The target is a tetratricopeptide repeat protein from Thiorhodovibrio, and the binder is a 74-residue minibinder.

Target sequence: MQESEVKTLVDFDGVLRIAQLELPADDYAMILDADAGAPEAECEFGLWLLENGRETLAVEWLQRAAHAGVADAMQWLGKLYARGEGVEQDEAQATEWIKQAAAHGHPIAQRQVAELGL
Starting binder sequence: MSRLEEQREIAREIIQEIMNSPNLSPEDRKMTIILAFDLEDIFAAAESGEESDAVVDAEYEKVLAKLKKLKAQQ

A model of the two together, with the target as the first chain:
């Protein structure tokens, strides 16, 4: 992908530092789908941002995916709020996201609800 | 029962005992939730094959020790 194509994508989303991130070809497809608002791609993009140390930005994308019903994003938000990664630590918000993920069928979150007595 | 299943069962019982404590402080509750997430990270790495059994067991024992300490303080 040419640099100008990546900059257009980033300008649509308002965030990306191309010079600091090497983007494999598979990541471009995910970014394009996330930019188009596909909920699962928004989740994948958020997780990719976490892997690249961009926690605050990752939370924004995971919140979009979670509000669109993606249970994996809800479970990850539970973790991020519990640890204060990319957001201020907030146990009440963490447990609410865990319960939402469990209600949406997330198997890890369902175990956590039972385990934690939520 | 596999080693990971046994490790999950042991940790789950301790977490449940802590979370059911009648005088559980907000700080201990918060730490228990964090440790539960730490365990899920450890088990995910083990299930994916990303980490050796030795590393997984060492990380598990660190978290388990913290949980046992929290349980003993209730």
């Amino acid at each position: 992908m040419q640099e100008s194509e990546v900059k257009t994508l980033v300008d649509f989303d308002g965030v990306l530092r191309i010079a600091q991130l090497e983007l494999p070809a598979d990541d471009y497809a995910m970014i394009l789908d996330a930019d188009a608002g596909a909920p699962e791609a928004e989740c994948e993009f958020g997780l990719w941002l976490l892997e690249n140390g961009r926690e605050t930005l990752a939370v924004e994308w995971l919140q979009r995916a979670a509000h669109a019903g993606v249970a994996d994003a809800m479970q990850w938000l539970g973790k991020l709020y519990a640890r204060g990664e990319g957001v201020e630590q907030d146990e009440a918000q963490a447990t609410e996201w865990i319960k939402q993920a469990a209600a949406h069928g997330h198997p890890i979150a369902q175990r956590q609800v039972a385990e934690l007595g939520l | 029962m596999s080693r990971l299943e046994e490790q999950r069962e042991i940790a789950r019982e301790i977490i449940q005992e802590i979370m059911n404590s009648p005088n559980l402080s907000p700080e201990d509750r918060k730490m228990t939730i964090i440790l539960a997430f730490d365990l899920e990270d450890i088990f995910a790495a083990a299930e994916s094959g990303e980490e050796s059994d030795a590393v997984v067991d060492a990380e598990y024992e660190k978290v388990l020790a913290k949980l046992k300490k929290l349980k003993a303080q209730q």

Everything said here about structure and binding comes from computational prediction; nothing was measured.

The first design carried two mutations in the binder's second helix, Lys30 to Thr and Ile33 to Arg, and together they were predicted to weaken binding severely. In the baseline, Lys30 lay against the target's Gln89, in a loop, while Ile33 covered Glu91 and Leu116, both on target helices. The mutant's placement could not be predicted reliably, so its new contacts are unknown. Arginine probably suits the spot beside Leu116 poorly, being charged where isoleucine was greasy, but the pair was never separated. The baseline stayed as it was.

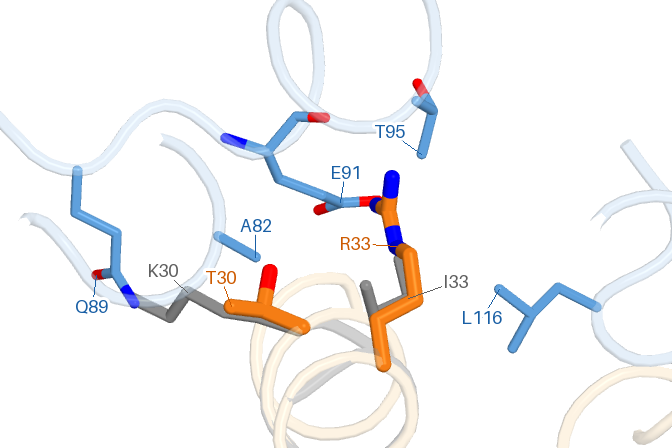
Ile33 to Arg and Lys30 to Thr, laid onto the earlier design's pose, with the old side chains in gray, the new ones in orange and the target's Ala82, Gln89, Glu91, Thr95 and Leu116 in blue. Here and below, any dashes link polar atoms that lie close in one sampled model; the text goes by what most predictions agree on, which may be fewer bonds.

Next came a single mutation in the binder's first helix, Met19 to Glu, which was expected to reduce affinity. Met19 rested on the target's Leu116, and the glutamate still touched that residue. Elsewhere, the binder's Lys30 picked up a contact with the target's Glu91. The likely problem is one of character rather than reach: a charged side chain gains little from a leucine, whereas methionine is a natural partner for it. The mutation was not kept.

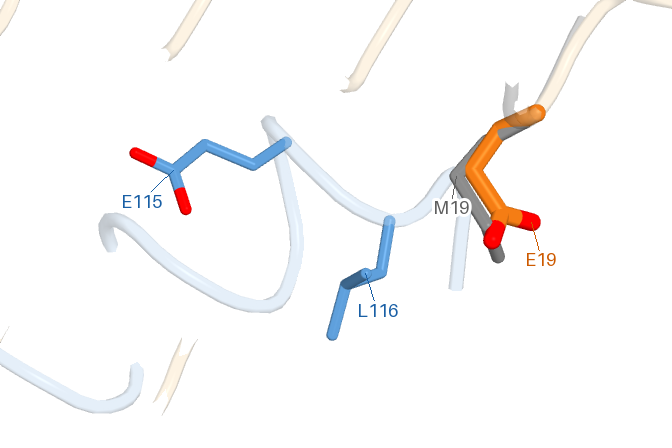
Met19 to Glu, shown with the target's Glu115 and Leu116.

Two neighbors on the first helix then changed together, Ile15 to Asn and Gln16 to Asp, and the design was predicted to bind far more weakly. Both original residues sat against the target's Glu115. No trustworthy arrangement emerged for the double mutant, so what replaced those contacts can't be described. Aspartate would bring a negative charge toward a glutamate, which may have contributed, though the loss of isoleucine's greasy surface could matter as much. The baseline was again unchanged.

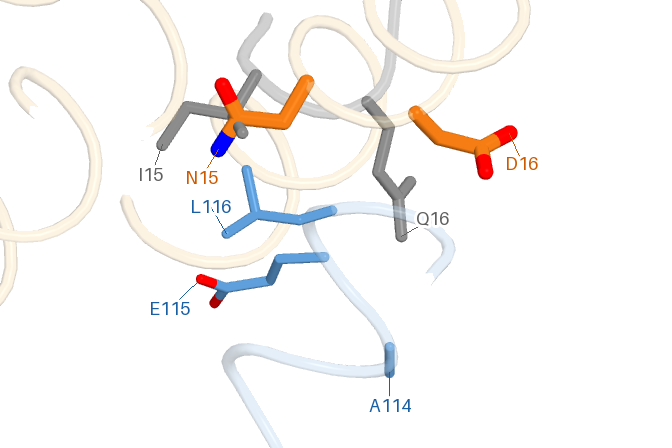
Ile15 to Asn and Gln16 to Asp, near the target's Ala114, Glu115 and Leu116.

The following design altered three positions on the second helix: Lys30 to Ile, Ile33 to Val and Ile34 to Phe. The combination was predicted to be strongly deleterious. Before the change, Lys30 met Gln89, Ile33 covered Glu91 and Leu116, and Ile34 only grazed the target's Ala82. The new interface could not be modelled with confidence. Phenylalanine is much larger than isoleucine and may have been hard to fit beside Ala82, but any of the three mutations could be at fault. None was carried forward.

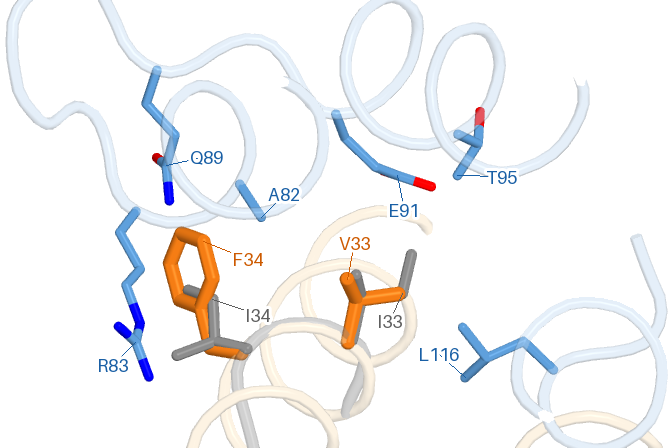
Ile33 to Val and Ile34 to Phe, laid onto the earlier design's pose, with the target's Ala82, Arg83, Gln89, Glu91, Thr95 and Leu116.

Arg8 to His and Ile15 to Tyr, both on the first helix, were tried as a pair and were expected to reduce affinity greatly. Arg8 stood close to the target's Arg111, a pairing of like charges that looks unfavorable on paper, and Ile15 lay on Glu115. Easing the first clash, if histidine did so, evidently did not rescue the design. The bulk of tyrosine at position 15 is a plausible culprit, but the prediction gave no dependable contacts to support that. The baseline held.

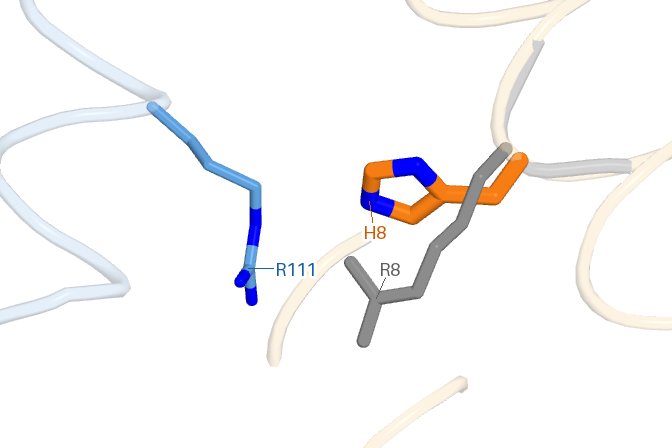
Arg8 to His, laid onto the earlier design's pose, with the target's Arg111.

Phe37 to Met, alone on the second helix, was predicted to weaken binding drastically. In the baseline this phenylalanine touched the target's Gly78, Lys79, Ala82, Ile98 and Gln112, a broad set of helical residues. With methionine there, the binder no longer had a dependable predicted position. Because nothing else changed, the loss belongs to this position. Methionine is also greasy, so the inference is that the flat aromatic ring matters here, not just a nonpolar side chain. Phe37 remained.

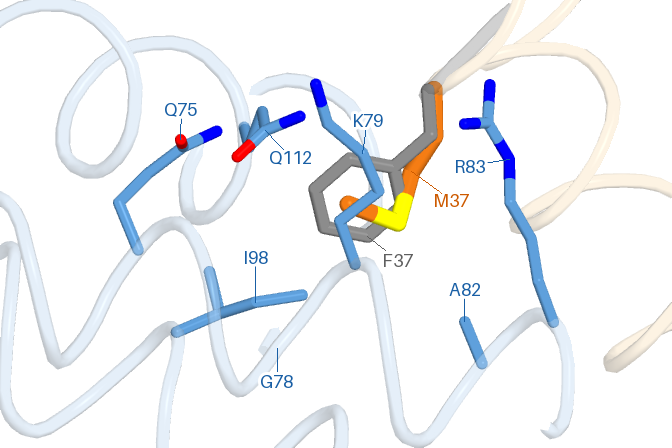
Phe37 to Met, laid onto the earlier design's pose, among the target's Gln75, Gly78, Lys79, Ala82, Arg83, Ile98 and Gln112.

Ile15 to Leu, another single mutation, was predicted to strengthen binding, and it became part of the new baseline. Leucine kept the contact with the target's Glu115. Around it, the side chain of Gln16 gained a hydrogen bond to the backbone of the target's Ala114, and the binder's Ala36 came to rest on Leu116. Leucine and isoleucine are equally greasy and equal in size, so the difference probably lies in shape, with leucine allowing the neighboring contacts to form.

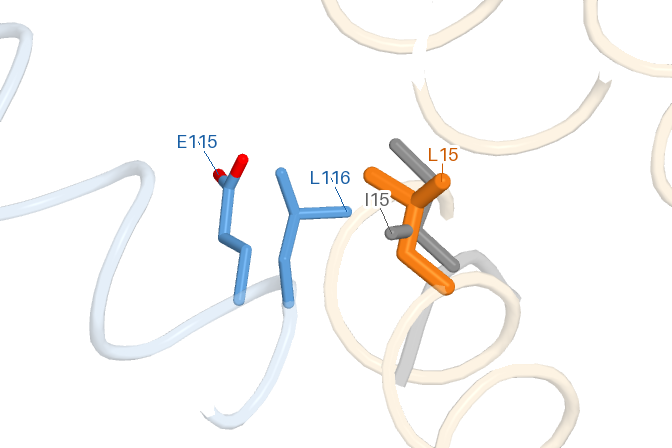
Ile15 to Leu, beside the target's Glu115 and Leu116.

Two charged residues on the second helix changed next, Arg29 to Gln and Glu40 to Asp. The design was predicted to bind much more weakly. Arg29 had formed a salt bridge with the target's Glu91. Glu40 had bridged to Arg111 and lain on Ile108, despite sitting near the like-charged Glu115. Glutamine cannot replace a salt bridge, and aspartate keeps the charge on a shorter side chain; either change might be costly. With no reliable placement for the mutant, the two can't be told apart. The baseline kept both original residues.

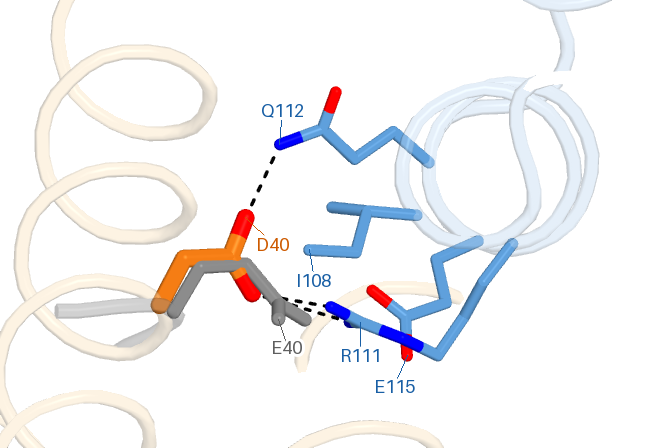
Glu40 to Asp, near the target's Ile108, Arg111, Gln112 and Glu115.

Glu40 to Leu then tested that position by itself and was expected to reduce affinity severely. The baseline glutamate offered both a salt bridge to the target's Arg111 and a contact with Ile108. Leucine could in principle still cover the isoleucine, but it has no charge to offer the arginine. That is the likeliest reason for the loss, although the mutant's own contacts could not be resolved. Glu40 stayed in place.

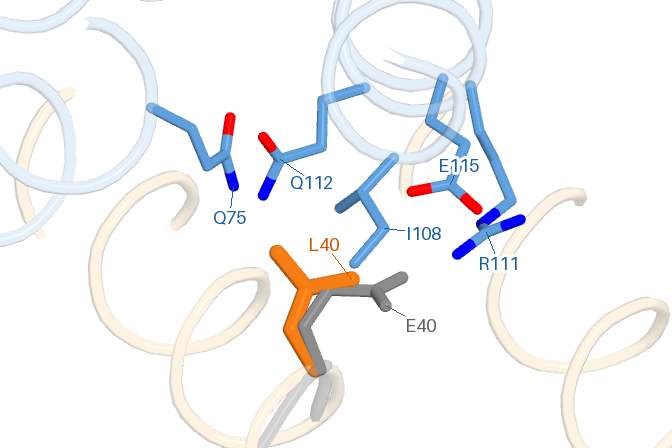
Glu40 to Leu, laid onto the earlier design's pose, with the target's Gln75, Ile108, Arg111, Gln112 and Glu115.

The next design combined Arg12 to Ala on the first helix with Met31 to Ala and Ala44 to Gly on the second, and the set was predicted to be beneficial. All three mutations entered the baseline. Only position 12 faced the target: arginine had rested on Glu115, and alanine still did. Positions 31 and 44 made no steady contact before or after. Gln16 exchanged its side-chain hydrogen bond to the backbone of Ala114 for a backbone-to-backbone one with Glu115. The contacts do not show which mutation helped.

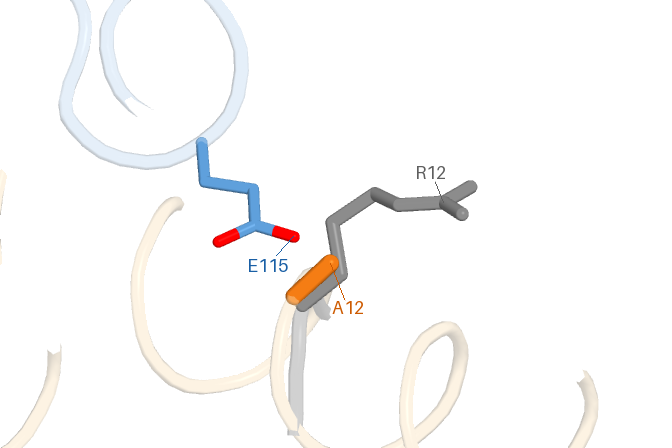
Arg12 to Ala, with the target's Glu115.

Ala36 to Leu, on the second helix, was predicted to weaken binding, even though it added contacts. Alanine had touched only the target's Leu116; leucine reached Gln112 as well. Ile33 also gained a contact with Leu116, and the backbone of Phe37 gained a hydrogen bond to Arg83. More contact did not mean a better prediction. One possibility is that the larger side chain crowded a tight spot. The baseline kept alanine.

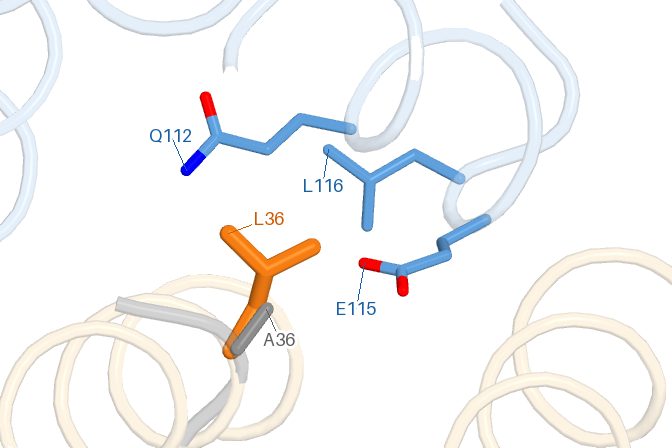
Ala36 to Leu, near the target's Gln112, Glu115 and Leu116.

Met19 to Ile returned to the first helix and was expected to reduce affinity. Isoleucine still lay on the target's Leu116, as methionine had, so the direct contact does not account for the result. Nearby, Gln16 gave up its backbone-to-backbone hydrogen bond with Glu115 and its side chain took one to the backbone of Ala114. Isoleucine is greasy but branched and shorter than methionine, which may suit this spot less well. Met19 was retained.

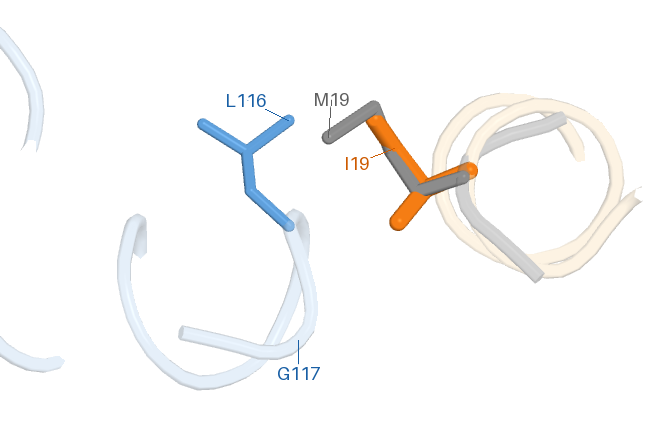
Met19 to Ile, beside the target's Leu116 and Gly117.

A triple change followed: Ala12 to Val and Met19 to Ser on the first helix, with Glu40 to Gly on the second. It was predicted to be severely deleterious. Those residues had covered the target's Glu115, covered Leu116, and bridged to Arg111, respectively. Glycine has no side chain with which to keep that salt bridge, and serine offers little greasy surface to Leu116. Either loss could hurt, but the design had no clear predicted interface and the contributions remain mixed. The baseline did not move.

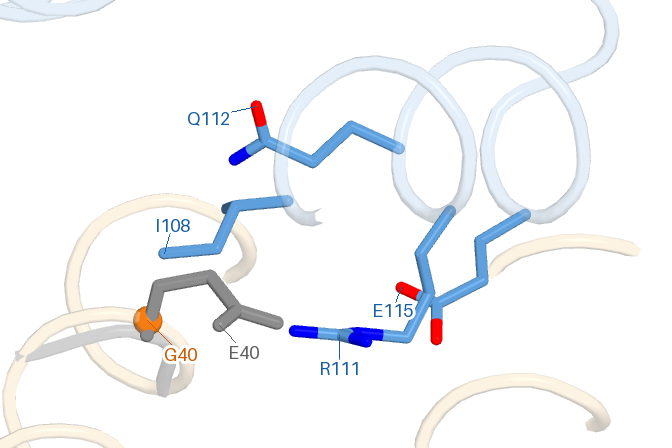
Glu40 to Gly, laid onto the earlier design's pose, with the target's Ile108, Arg111, Gln112 and Glu115.

Leu15 to Tyr and Glu40 to Leu were then introduced together, and the design was predicted to bind far more weakly. Leu15 had been lying on the target's Glu115 and Leu116, while Glu40 kept its bridge to Arg111. Replacing Glu40 with leucine had already proved very costly on its own, so the missing charge could explain most of this result. Whether tyrosine added to the damage can't be judged, since the mutant's contacts were not predicted with confidence. Neither mutation was adopted.

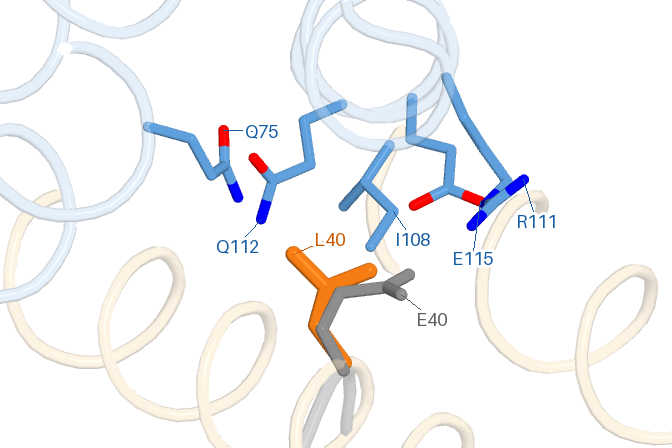
Glu40 to Leu, laid onto the earlier design's pose, with the target's Gln75, Ile108, Arg111, Gln112 and Glu115.

Ile34 to Arg, a single mutation on the second helix, was predicted to weaken binding greatly. The isoleucine had made only marginal contact with the target's Ala82. The arginine found more to do, lying against Arg83 and hydrogen bonding through its side chain to that residue's backbone. Yet it placed positive charge beside positive charge, and the binder's Arg29 lost its salt bridge with Glu91. New contacts from Lys30 to Glu91 and from Ile33 to Thr95 did not compensate. Isoleucine stayed in the baseline.

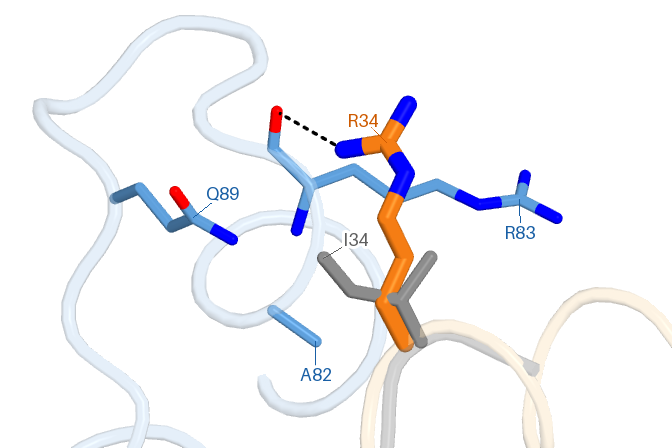
Ile34 to Arg, near the target's Ala82, Arg83 and Gln89.

Ile34 to Val and Ala36 to Ser, close together on the second helix, were predicted to strengthen binding by a wide margin, and both joined the baseline. Valine settled against the target's Ala82, where isoleucine had scarcely reached. Serine kept alanine's contact with Leu116 and added a hydrogen bond to Gln112. A small polar group that can pair with glutamine without much extra bulk is an appealing explanation, but the two mutations were never tested apart, so the credit is shared.

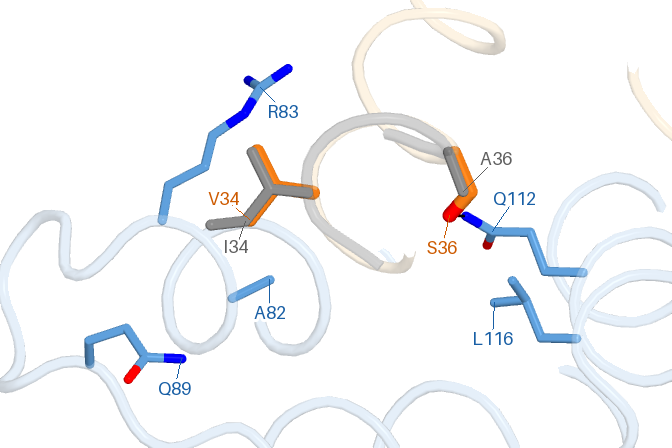
Ala36 to Ser and Ile34 to Val, with the target's Ala82, Arg83, Gln89, Gln112 and Leu116.

Three more mutations were combined: Ala12 to Gly and Met19 to Leu on the first helix, and Lys30 to Gln on the second. The design was expected to reduce affinity. Glutamine did well locally, hydrogen bonding to the target's Gln89 and touching Glu91, and leucine still covered Leu116. But glycine hardly met Glu115, Leu15 lost its contact there, and Val34 came away from Ala82. Those losses may outweigh the gains, including new hydrogen bonds from Gln16, though no single mutation can be blamed. The baseline was left alone.

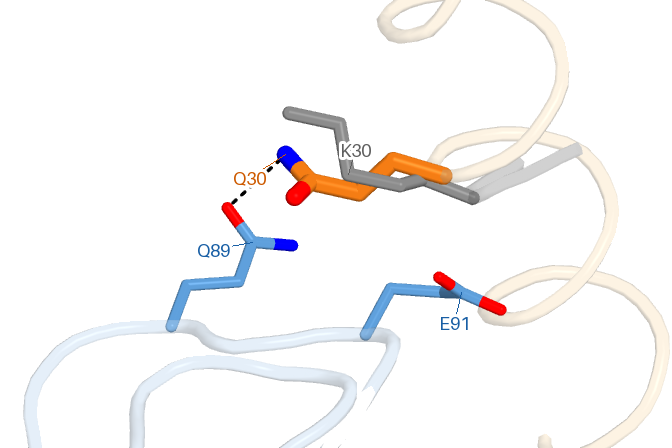
Lys30 to Gln, with the target's Gln89 and Glu91.

Phe37 to Tyr changed the central aromatic residue alone and was predicted to be highly deleterious. Tyrosine kept every contact phenylalanine had made, with Gly78, Lys79, Ala82, Ile98 and Gln112, and its side chain even gained hydrogen bonds to the backbone of Gln75 and Lys79. The contacts therefore do not explain the drop. A reasonable guess is that the added polar hydroxyl is poorly placed in a site that favors a purely greasy ring. Phe37 survived again.

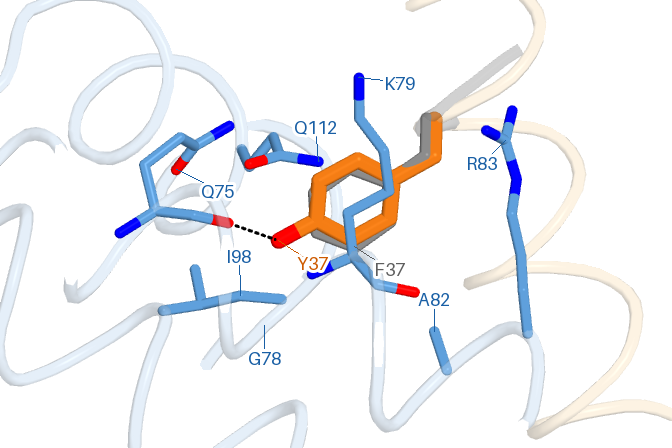
Phe37 to Tyr, among the target's Gln75, Gly78, Lys79, Ala82, Arg83, Ile98 and Gln112.

In the last design, Ser36 to Tyr was paired with Phe37 to Met, and binding was predicted to weaken severely. Tyr36 touched the target's Gln112, Glu115 and Leu116 and hydrogen bonded to Glu115, but serine's hydrogen bond to Gln112 was gone. Met37 kept Lys79 and Ala82, added Arg83, and lost Gly78, Ile98 and Gln112. On the first helix, Leu15 came off Glu115 and Met19 came off Leu116, while Arg8 gained a salt bridge with Glu115. Losing the aromatic ring at 37 had been ruinous alone, so it probably weighed heavily here. The baseline was unchanged.

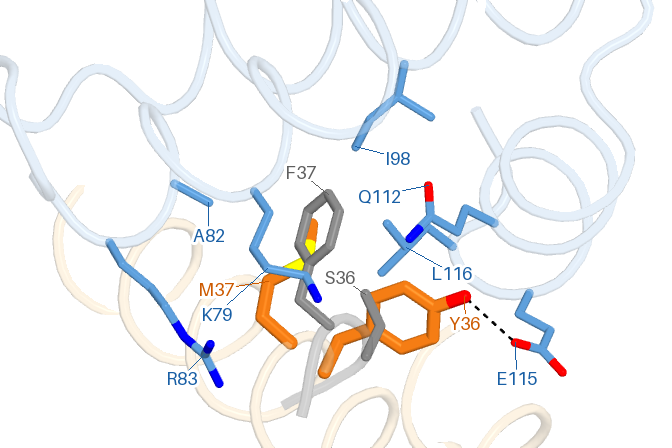
Phe37 to Met and Ser36 to Tyr, with the target's Lys79, Ala82, Arg83, Ile98, Gln112, Glu115 and Leu116.

The best design overall was therefore the baseline that took on Val34 and Ser36, which also carried Ala12, Leu15, Ala31 and Gly44. It was predicted to bind far more tightly than the starting binder, with a confidently modelled interface.

Final binder sequence: MSRLEEQREIAAEILQEIMNSPNLSPEDRKATIVLSFDLEDIFGAAESGEESDAVVDAEYEKVLAKLKKLKAQQ

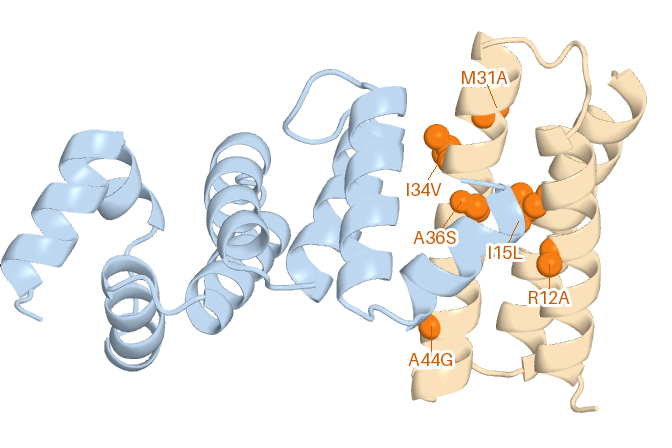
The whole final complex, with the target in pale blue, the binder in pale orange, and the side chains that differ from the start as orange spheres.

Taken together, the predictions favor a binder whose second helix carries most of the interface. Position 37 should be phenylalanine: methionine and tyrosine each failed badly there alone, so the site facing the target's Gly78, Ala82 and Ile98 seems to want an aromatic ring without a polar group. Position 40 needs a negative charge to meet Arg111, since leucine alone was very costly; glutamate is the safe choice, and aspartate was tried only alongside the loss of Arg29. That arginine's salt bridge with Glu91 looks worth keeping, as do the bridges from Asp38 to Arg83 and from Asp41 to Lys79 and Arg83, though none of these was tested by itself.

Between those charged positions, side chains should stay small. Serine at 36 and valine at 34 came with the largest predicted gain, as a pair. Leucine at 36 was worse than alanine, and arginine at 34 was much worse than isoleucine, probably because it sits beside Arg83. Position 33 is best left as isoleucine, and Lys30 is tolerable against Gln89, but both were altered only in combinations.

On the first helix, leucine at 15 is favored over isoleucine, and methionine at 19 is the best partner seen for Leu116, with glutamate and isoleucine both weaker. Alanine at 12 is acceptable against Glu115, although its own benefit is unproven. Gln16 is worth preserving for its hydrogen bonding. What to avoid is polar or charged side chains against Leu116, extra positive charge beside Arg83, and the assumption that more contacts mean tighter binding: several designs gained contacts and were still predicted to be worse.